Nanobody substitutions against a putative transcriptional regulator

An aspartate on one of the target's helices stood out at this site, held in salt bridges by two side chains of the starting nanobody at once. The target was a putative transcriptional regulator from the Terrabacteria group. All structures and outcomes here were predicted by a model, and none was measured in an experiment.

Target sequence: MRELFHPTAEQMCLSTVLNALGDPTRLQIIKNLAHQEETTCACCNIDLTKSALSHHFKVLRESGIINVRIEGKQRFMSIRYDELDARFPGLLESVIRSI

Starting nanobody: EVQLVESGGGVVQPGRSLRLSCAASGFSFSFRAMHWVRQAPGKGLEWIGYINGKGDTNYNPSLKSLVTISRDDSTNTLYLQMNSLRAEDTAIYYCAKDKGGRRISTDPNLFAYWGKGTLVTVSS

Predicted structure:
């Protein structure tokens, strides 16, 4: 029970992805994760409670935009670039460039 | 499809500098970590270093003083600057794309996409 739900590329839905990106906090999280690989510091410079941040991470994860890997007490987060680029060509790049 | 094309190799004299290029296409280059790897004649793969999409670099400690990796996201080009070249730097130099989705690996056997390589020969 240590693995979190992540949709497969085929399970990703455009409306769900767009809904997940339609929030200023989640866009900031994506900005923090962009241009790098896996990190534990996705919430740097975000002034929210731990539970509020956890909700935003769950929304991003369950939409398919991010991967969360648990190792011990740490959560390693990354953007699923290859799957998003394959499923929705150009979408994530356009969004990130516009933040 | 992912394509990586190295260029800039050739014959150089010891002590000289050389800059290699890697033209990338078929993926969102600006977001992805990129690696340089070399293989000297009769030797295994030697990881040189990486640069992530933010421009942060990490180098093989044995090569750190000799190399600099940079990127130009406007042209989707990865660079390797090599200084004070020696005969033992003779090798085929490859650029490679990280698998993504995990911590950046320094083990070349785990990279998903590779260029064809460019030969650098350091000889008088």
């Amino acid at each position: 029970m240590r693995e979190l739900f992540h949709p497969t590329a085929e399970q990703m839905c455009l409306s769900t992805v767009l809904n997940a990106l339609g929030d200023p906090t989640r866009l900031q999280i994506i900005k923090n994760l962009a241009h790098q690989e896996e990190t534990t510091c996705a919430c740097c410079n975000i002034d929210l409670t731990k539970s509020a941040l956890s909700h935003h991470f769950k929304v991003l994860r369950e939409s398919g935009i991010i991967n969360v890997r648990i190792e011990g007490k740490q959560r390693f987060m990354s953007i699923r670039y290859d799957e998003l680029d394959a499923r929705f060509p150009g979408l994530l790049e356009s969004v990130i460039r516009s933040i | 499809e992912v394509q990586l094309v190295e260029s800039g190799g050739g014959v150089v004299q010891p002590g000289r500098s050389l800059r290699l290029s890697c033209a990338a296409s078929g993926f969102s280059f600006s977001f992805r970590a990129m690696h340089w790897v070399r293989q000297a004649p009769g030797k295994g793969l030697e990881w040189i270093g990486y640069i992530n999409g933010k421009g942060d670099t990490n180098y093989n400690p044995s090569l750190k003083s000799l190399v600099t990796i940079s990127r130009d996201d406007s042209t989707n080009t990865l660079y390797l600057q090599m200084n004070s070249l020696r005969a033992e730097d003779t090798a085929i130099y490859y650029c490679a794309k990280d698998k993504g989705g995990r911590r950046i690996s320094t083990d070349p056997n785990l990279f998903a996409y590779w260029g064809k390589g460019t030969l650098v020969t350091v000889s008088s």

Numbering ran sequentially along each chain, with no antibody scheme. The aspartate was target Asp82, and its binder partners were Arg32 in CDR1 and Lys97 in CDR3. Nearby, binder Phe31 lay against target His35, Tyr81, Glu93 and Ile96, while the CDR2 backbone hydrogen-bonded to that of His35. Each design was made from the best sequence so far, called the template.

Design 1. For the Ser28→Arg variant, binding was expected to be weaker than the template's. The CDR1 serine had hydrogen-bonded to target Asp85, and the variant could not be placed with confidence. Arginine might seem a natural partner for aspartate, but the spacing probably suited a short hydroxyl better.

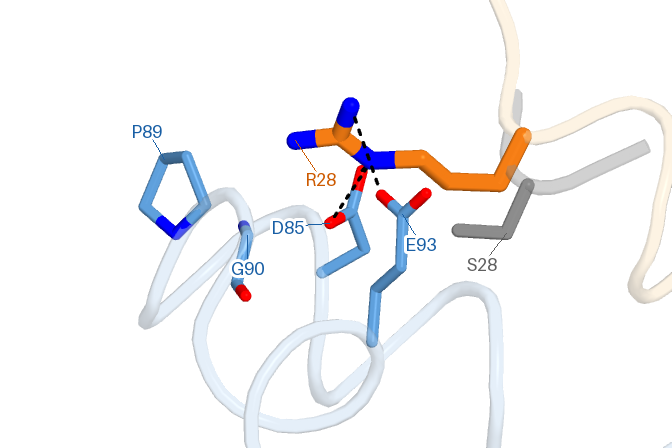
Ser28→Arg near target Asp85 and Glu93, with the old side chain in gray, the new one in orange and target residues in blue. These views use one predicted model apiece and draw its polar contacts as dashes; the text counts only contacts that most of the models share.

Design 2. With Arg32→Trp, predicted binding went down. Arg32 had rested against target Tyr81 while pairing with Asp82. No reliable arrangement emerged for the variant. An indole could in principle cover a tyrosine but could not replace the salt bridge, so the lost charge was a likely cause.

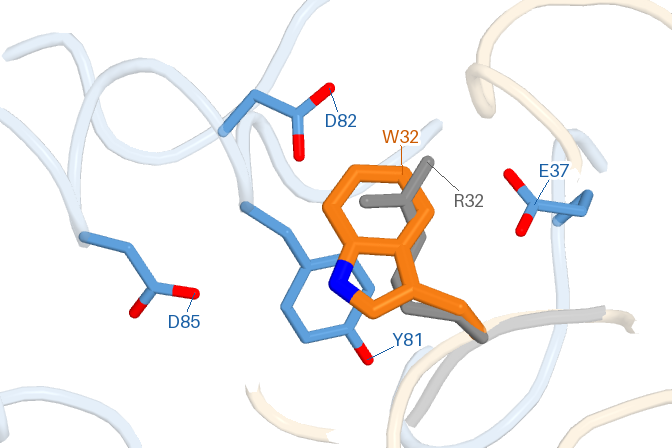
Arg32→Trp, laid onto the earlier design's pose, near target Tyr81, Asp82 and Asp85.

Design 3. As for Gly101→Arg, the nanobody was modelled to bind about as well as the template. This CDR3 glycine had made a backbone hydrogen bond to target Ser78. Arginine instead formed a salt bridge with target Glu83 but also came close to target Arg80, so the gains and costs may have cancelled. The substitution was not kept.

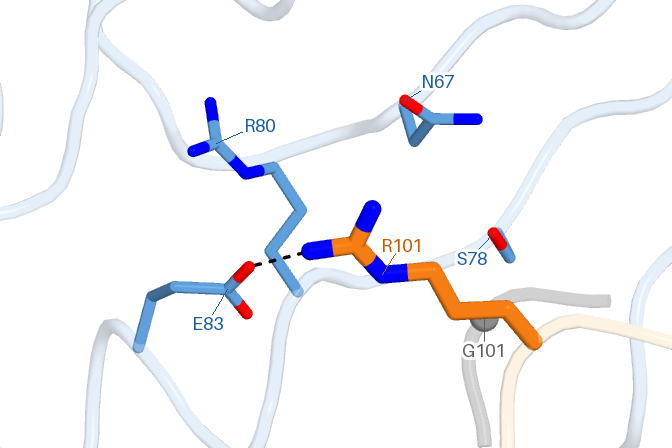
Gly101→Arg with target Ser78, Arg80 and Glu83.

Design 4. Ser30→Arg within CDR1 was predicted to favor binding. Ser30 had reached target His35 through a backbone hydrogen bond. Arginine formed a salt bridge with target Glu93 and lay along target Arg97, despite their like charges. Binder Phe31 also gained contact with target Ala34, while binder Gly53 and Lys54 lost their backbone-to-backbone bonds with His35. The new ion pair and packing apparently outweighed those costs, and this design became the template.

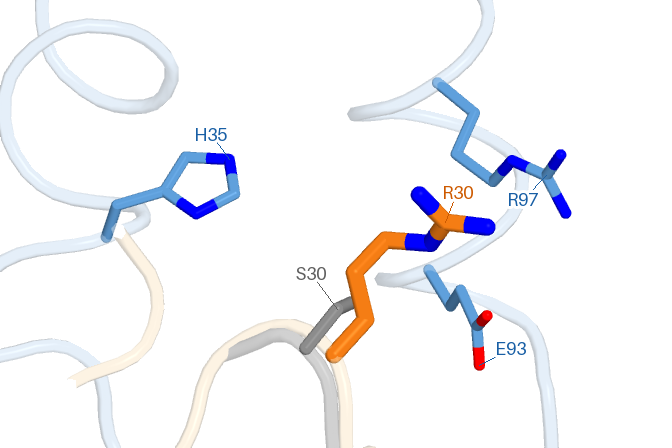
Ser30→Arg with target His35, Glu93 and Arg97.

Design 5. The Lys54→Glu mutant was classed as affinity-reducing in the prediction. The CDR2 lysine had leaned on target His35, and the variant's position was uncertain. Glutamate has a shorter hydrocarbon stretch for such packing, and its charge may have been unwelcome near target Glu37 and Glu38.

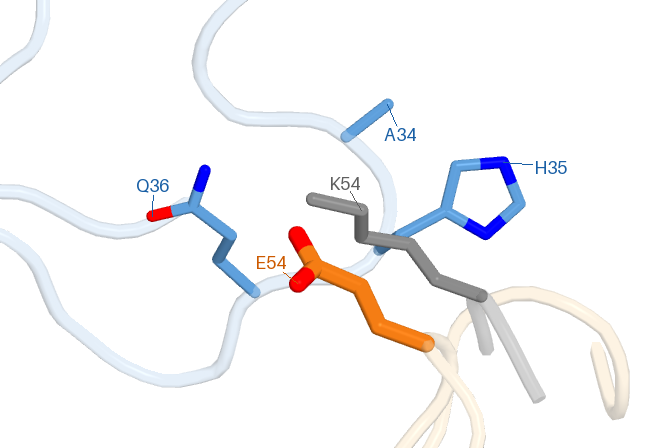
Lys54→Glu beside target Ala34, His35 and Gln36.

Design 6. For Arg32→Tyr, expected binding was far weaker than the template's. The arginine had again bridged to target Asp82 and covered Tyr81, and without it the model found no dependable pose. Two different aromatic rings had now fallen short here, suggesting that packing could not stand in for the positive charge.

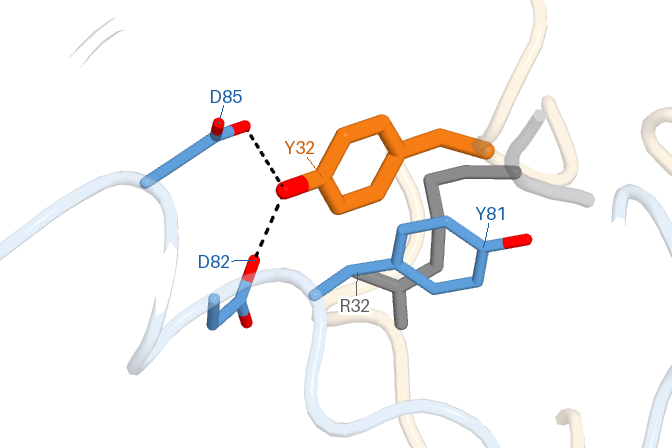
Arg32→Tyr with target Tyr81, Asp82 and Asp85.

Design 7. With Gly53→Ser/Lys54→Glu, computed binding fell sharply. In the template, Gly53 still made a backbone hydrogen bond to target His35, and Lys54 rested against the same residue. The variant's contacts could not be assigned. Lys54→Glu had already been unfavorable alone, and the pair fared worse, but this did not show what serine would do by itself.

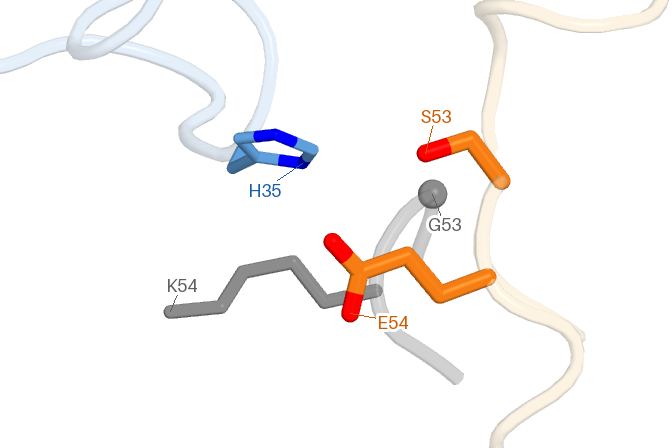
Gly53→Ser/Lys54→Glu beside target His35.

Design 8. As for Arg102→Asp, the nanobody was predicted to bind more loosely. This CDR3 arginine had packed against target Glu38 and Arg69, close to the latter's positive charge. Reversing the charge could in principle have turned repulsion into attraction, yet no trustworthy pose resulted. The short aspartate may have given up the packing and been repelled by Glu38.

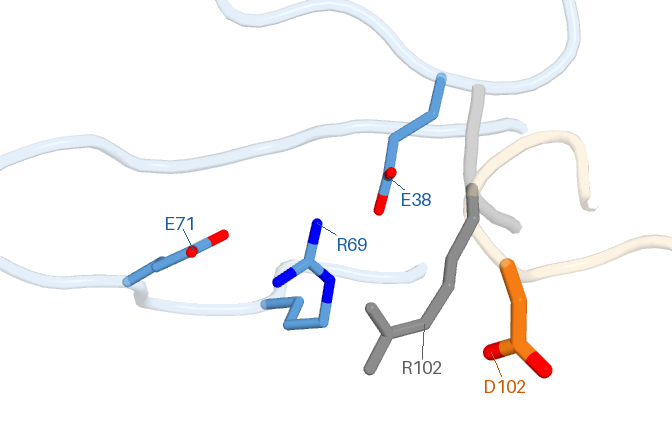
Arg102→Asp with target Glu38, Arg69 and Glu71.

Design 9. Phe31→Trp within CDR1 strongly disfavored binding in the model. The phenyl ring had nestled among target Ala34, His35, Tyr81, Glu93 and Ile96, whereas the tryptophan variant could not be seated reliably. The substitution preserved aromatic character, so the likely problem was a larger ring in a space already well filled.

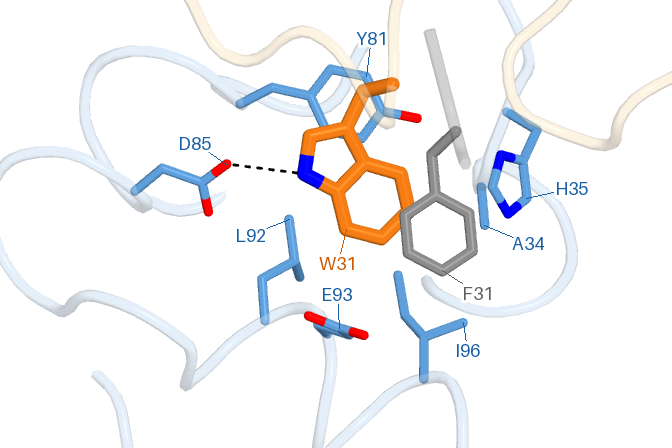
Phe31→Trp among target Ala34, His35, Tyr81, Glu93 and Ile96.

Design 10. The Ala33→Gly mutant was predicted to be affinity-reducing. Binder Ala33 had no steady contact with the target and the variant's pose was uncertain, so contacts did not explain the result. Removing the methyl group may have loosened CDR1 just beside Phe31 and Arg32.

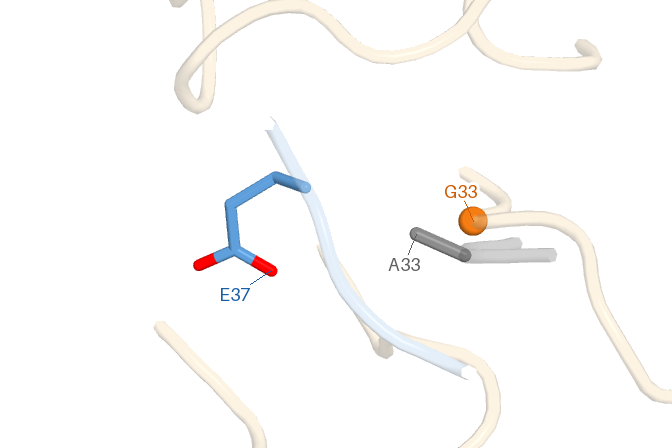
Ala33→Gly with target Glu37.

Design 11. For the Gly53→Tyr variant, binding was expected to be much weaker than the template's. Glycine had brought the CDR2 backbone within hydrogen-bonding distance of target His35, and the model offered no convincing placement with tyrosine. A bulky ring probably could not fit where the two chains approached so closely.

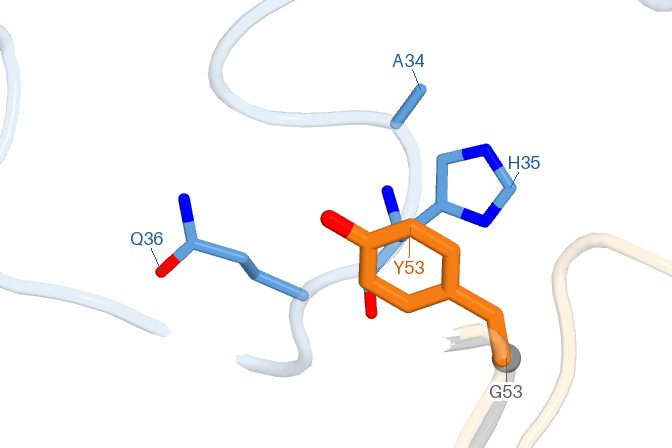
Gly53→Tyr, laid onto the earlier design's pose, beside target Ala34, His35 and Gln36.

Design 12. With Ser28→His, predicted binding dropped steeply. Serine had held target Asp85 with two hydrogen bonds, one involving the backbone, and the variant's geometry was left unresolved. Histidine can also donate hydrogen bonds, but like arginine earlier, it was probably too large to reproduce this compact arrangement.

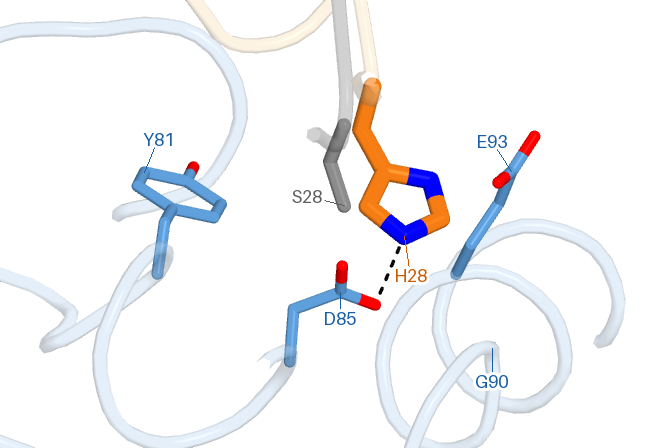
Ser28→His with target Tyr81, Asp85 and Glu93.

Design 13. As for Lys99→Arg/Ala112→Asn, both in CDR3, the nanobody was modelled to bind more tightly. Position 99 only grazed target Asp82, whether lysine or arginine. Ala112 had made no lasting contact, but asparagine added a hydrogen bond to Asp82, while binder Arg102 lost its packing against target Glu38. An amide donating to the carboxylate was a plausible source of the gain, although neither substitution was tested alone. Both were carried into the new template.

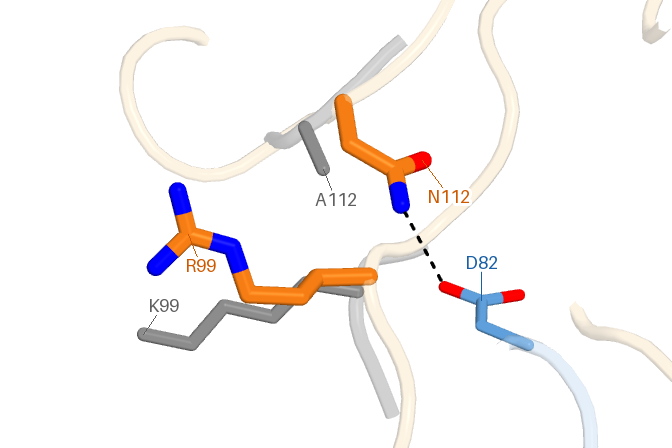
Lys99→Arg/Ala112→Asn with target Asp82.

Design 14. Asp98→Tyr within CDR3 was computed to disfavor binding heavily. The aspartate had no consistent target contact, and tyrosine merely brushed target Asp82. Elsewhere, binder Asn112 lost its hydrogen bond to Asp82, binder Gly100 gained a backbone bond to it, and binder Arg103 came near the like charge of target Arg69. These scattered changes suggested that Asp98 had helped set the shape of the loop.

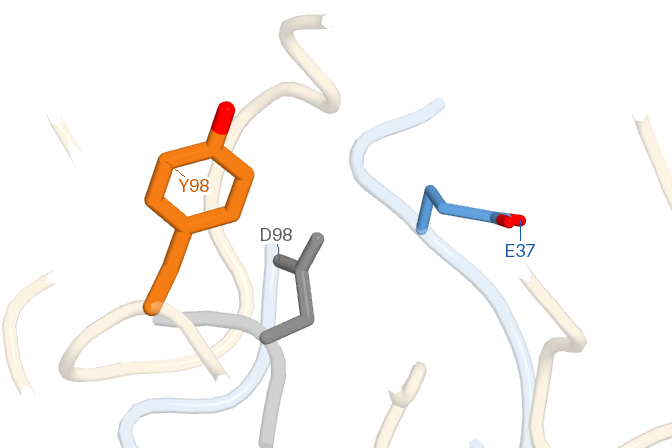
Asp98→Tyr with target Glu37.

Design 15. The Arg32→Tyr/Arg103→Leu mutant was classed by the model as strongly affinity-reducing. Arg32 had retained its contacts with target Tyr81 and Asp82, whereas Arg103 in CDR3 had only skimmed target Glu38 and Phe76. The variant could not be positioned reliably. Arg32→Tyr alone had caused a large drop on the previous template and could have accounted for this one, leaving the effect of leucine unknown.

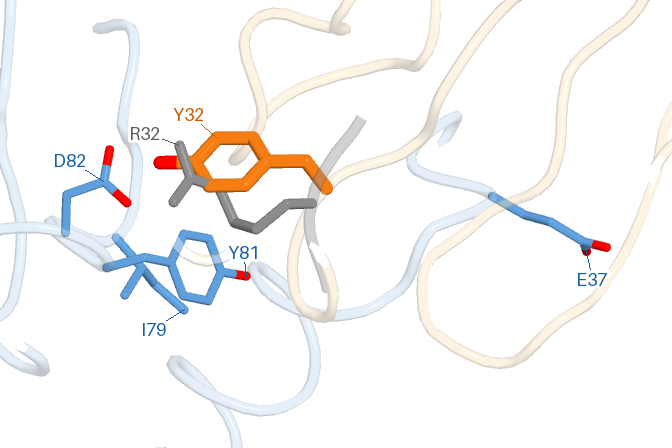
The Arg32→Tyr substitution with target Glu37, Ile79, Tyr81 and Asp82.

Design 16. For Gly53→Ser, expected binding was stronger than the template's. In this template the glycine made only glancing contact with target His35, and serine formed a hydrogen bond to it. A small polar side chain apparently fitted where tyrosine had not. The same substitution had fared badly alongside Lys54→Glu on an earlier template, so its value seemed to depend on its surroundings. It was kept.

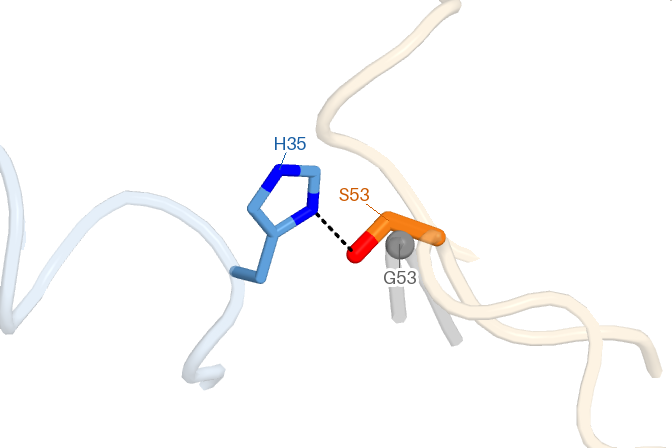
Gly53→Ser beside target His35.

Design 16 was the best overall, carrying Ser30→Arg/Gly53→Ser/Lys99→Arg/Ala112→Asn. Its predicted binding was far better than the starting nanobody's, and its interface was modelled with moderate confidence.

Final nanobody: EVQLVESGGGVVQPGRSLRLSCAASGFSFRFRAMHWVRQAPGKGLEWIGYINSKGDTNYNPSLKSLVTISRDDSTNTLYLQMNSLRAEDTAIYYCAKDRGGRRISTDPNLFNYWGKGTLVTVSS

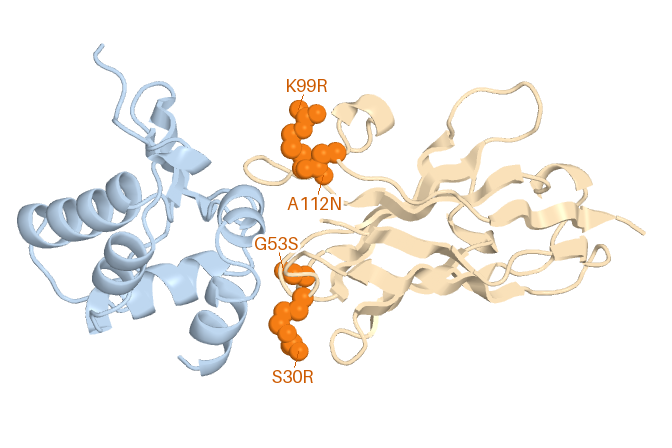
The whole final complex, with the target in pale blue, the binder in pale orange and the side chains that differ from the start as orange spheres.

Taken together, the predictions favored a binder that met the target's acidic helical surface with positive charges and hydrogen-bond donors. Target Asp82 took salt bridges from binder Arg32 and Lys97 and a hydrogen bond from Asn112, which arrived together with Arg99. Target Glu93 suited a long, positive arginine at binder position 30, whereas target Asp85 suited a short serine at position 28. Between them, phenylalanine at position 31 supplied the central packing. At target His35, the preferred partners were a small hydroxyl at binder position 53 and lysine at 54, while binder Arg102 and Ile104 added packing against target Arg69 and Glu37, respectively.

The predictions disfavored aromatic replacements for binder Arg32, bulky replacements at positions 28, 31 and 53, and acidic side chains at 54 and 102. They also favored keeping binder Ala33 and Asp98, which made no steady target contact but may have supported the loops that did.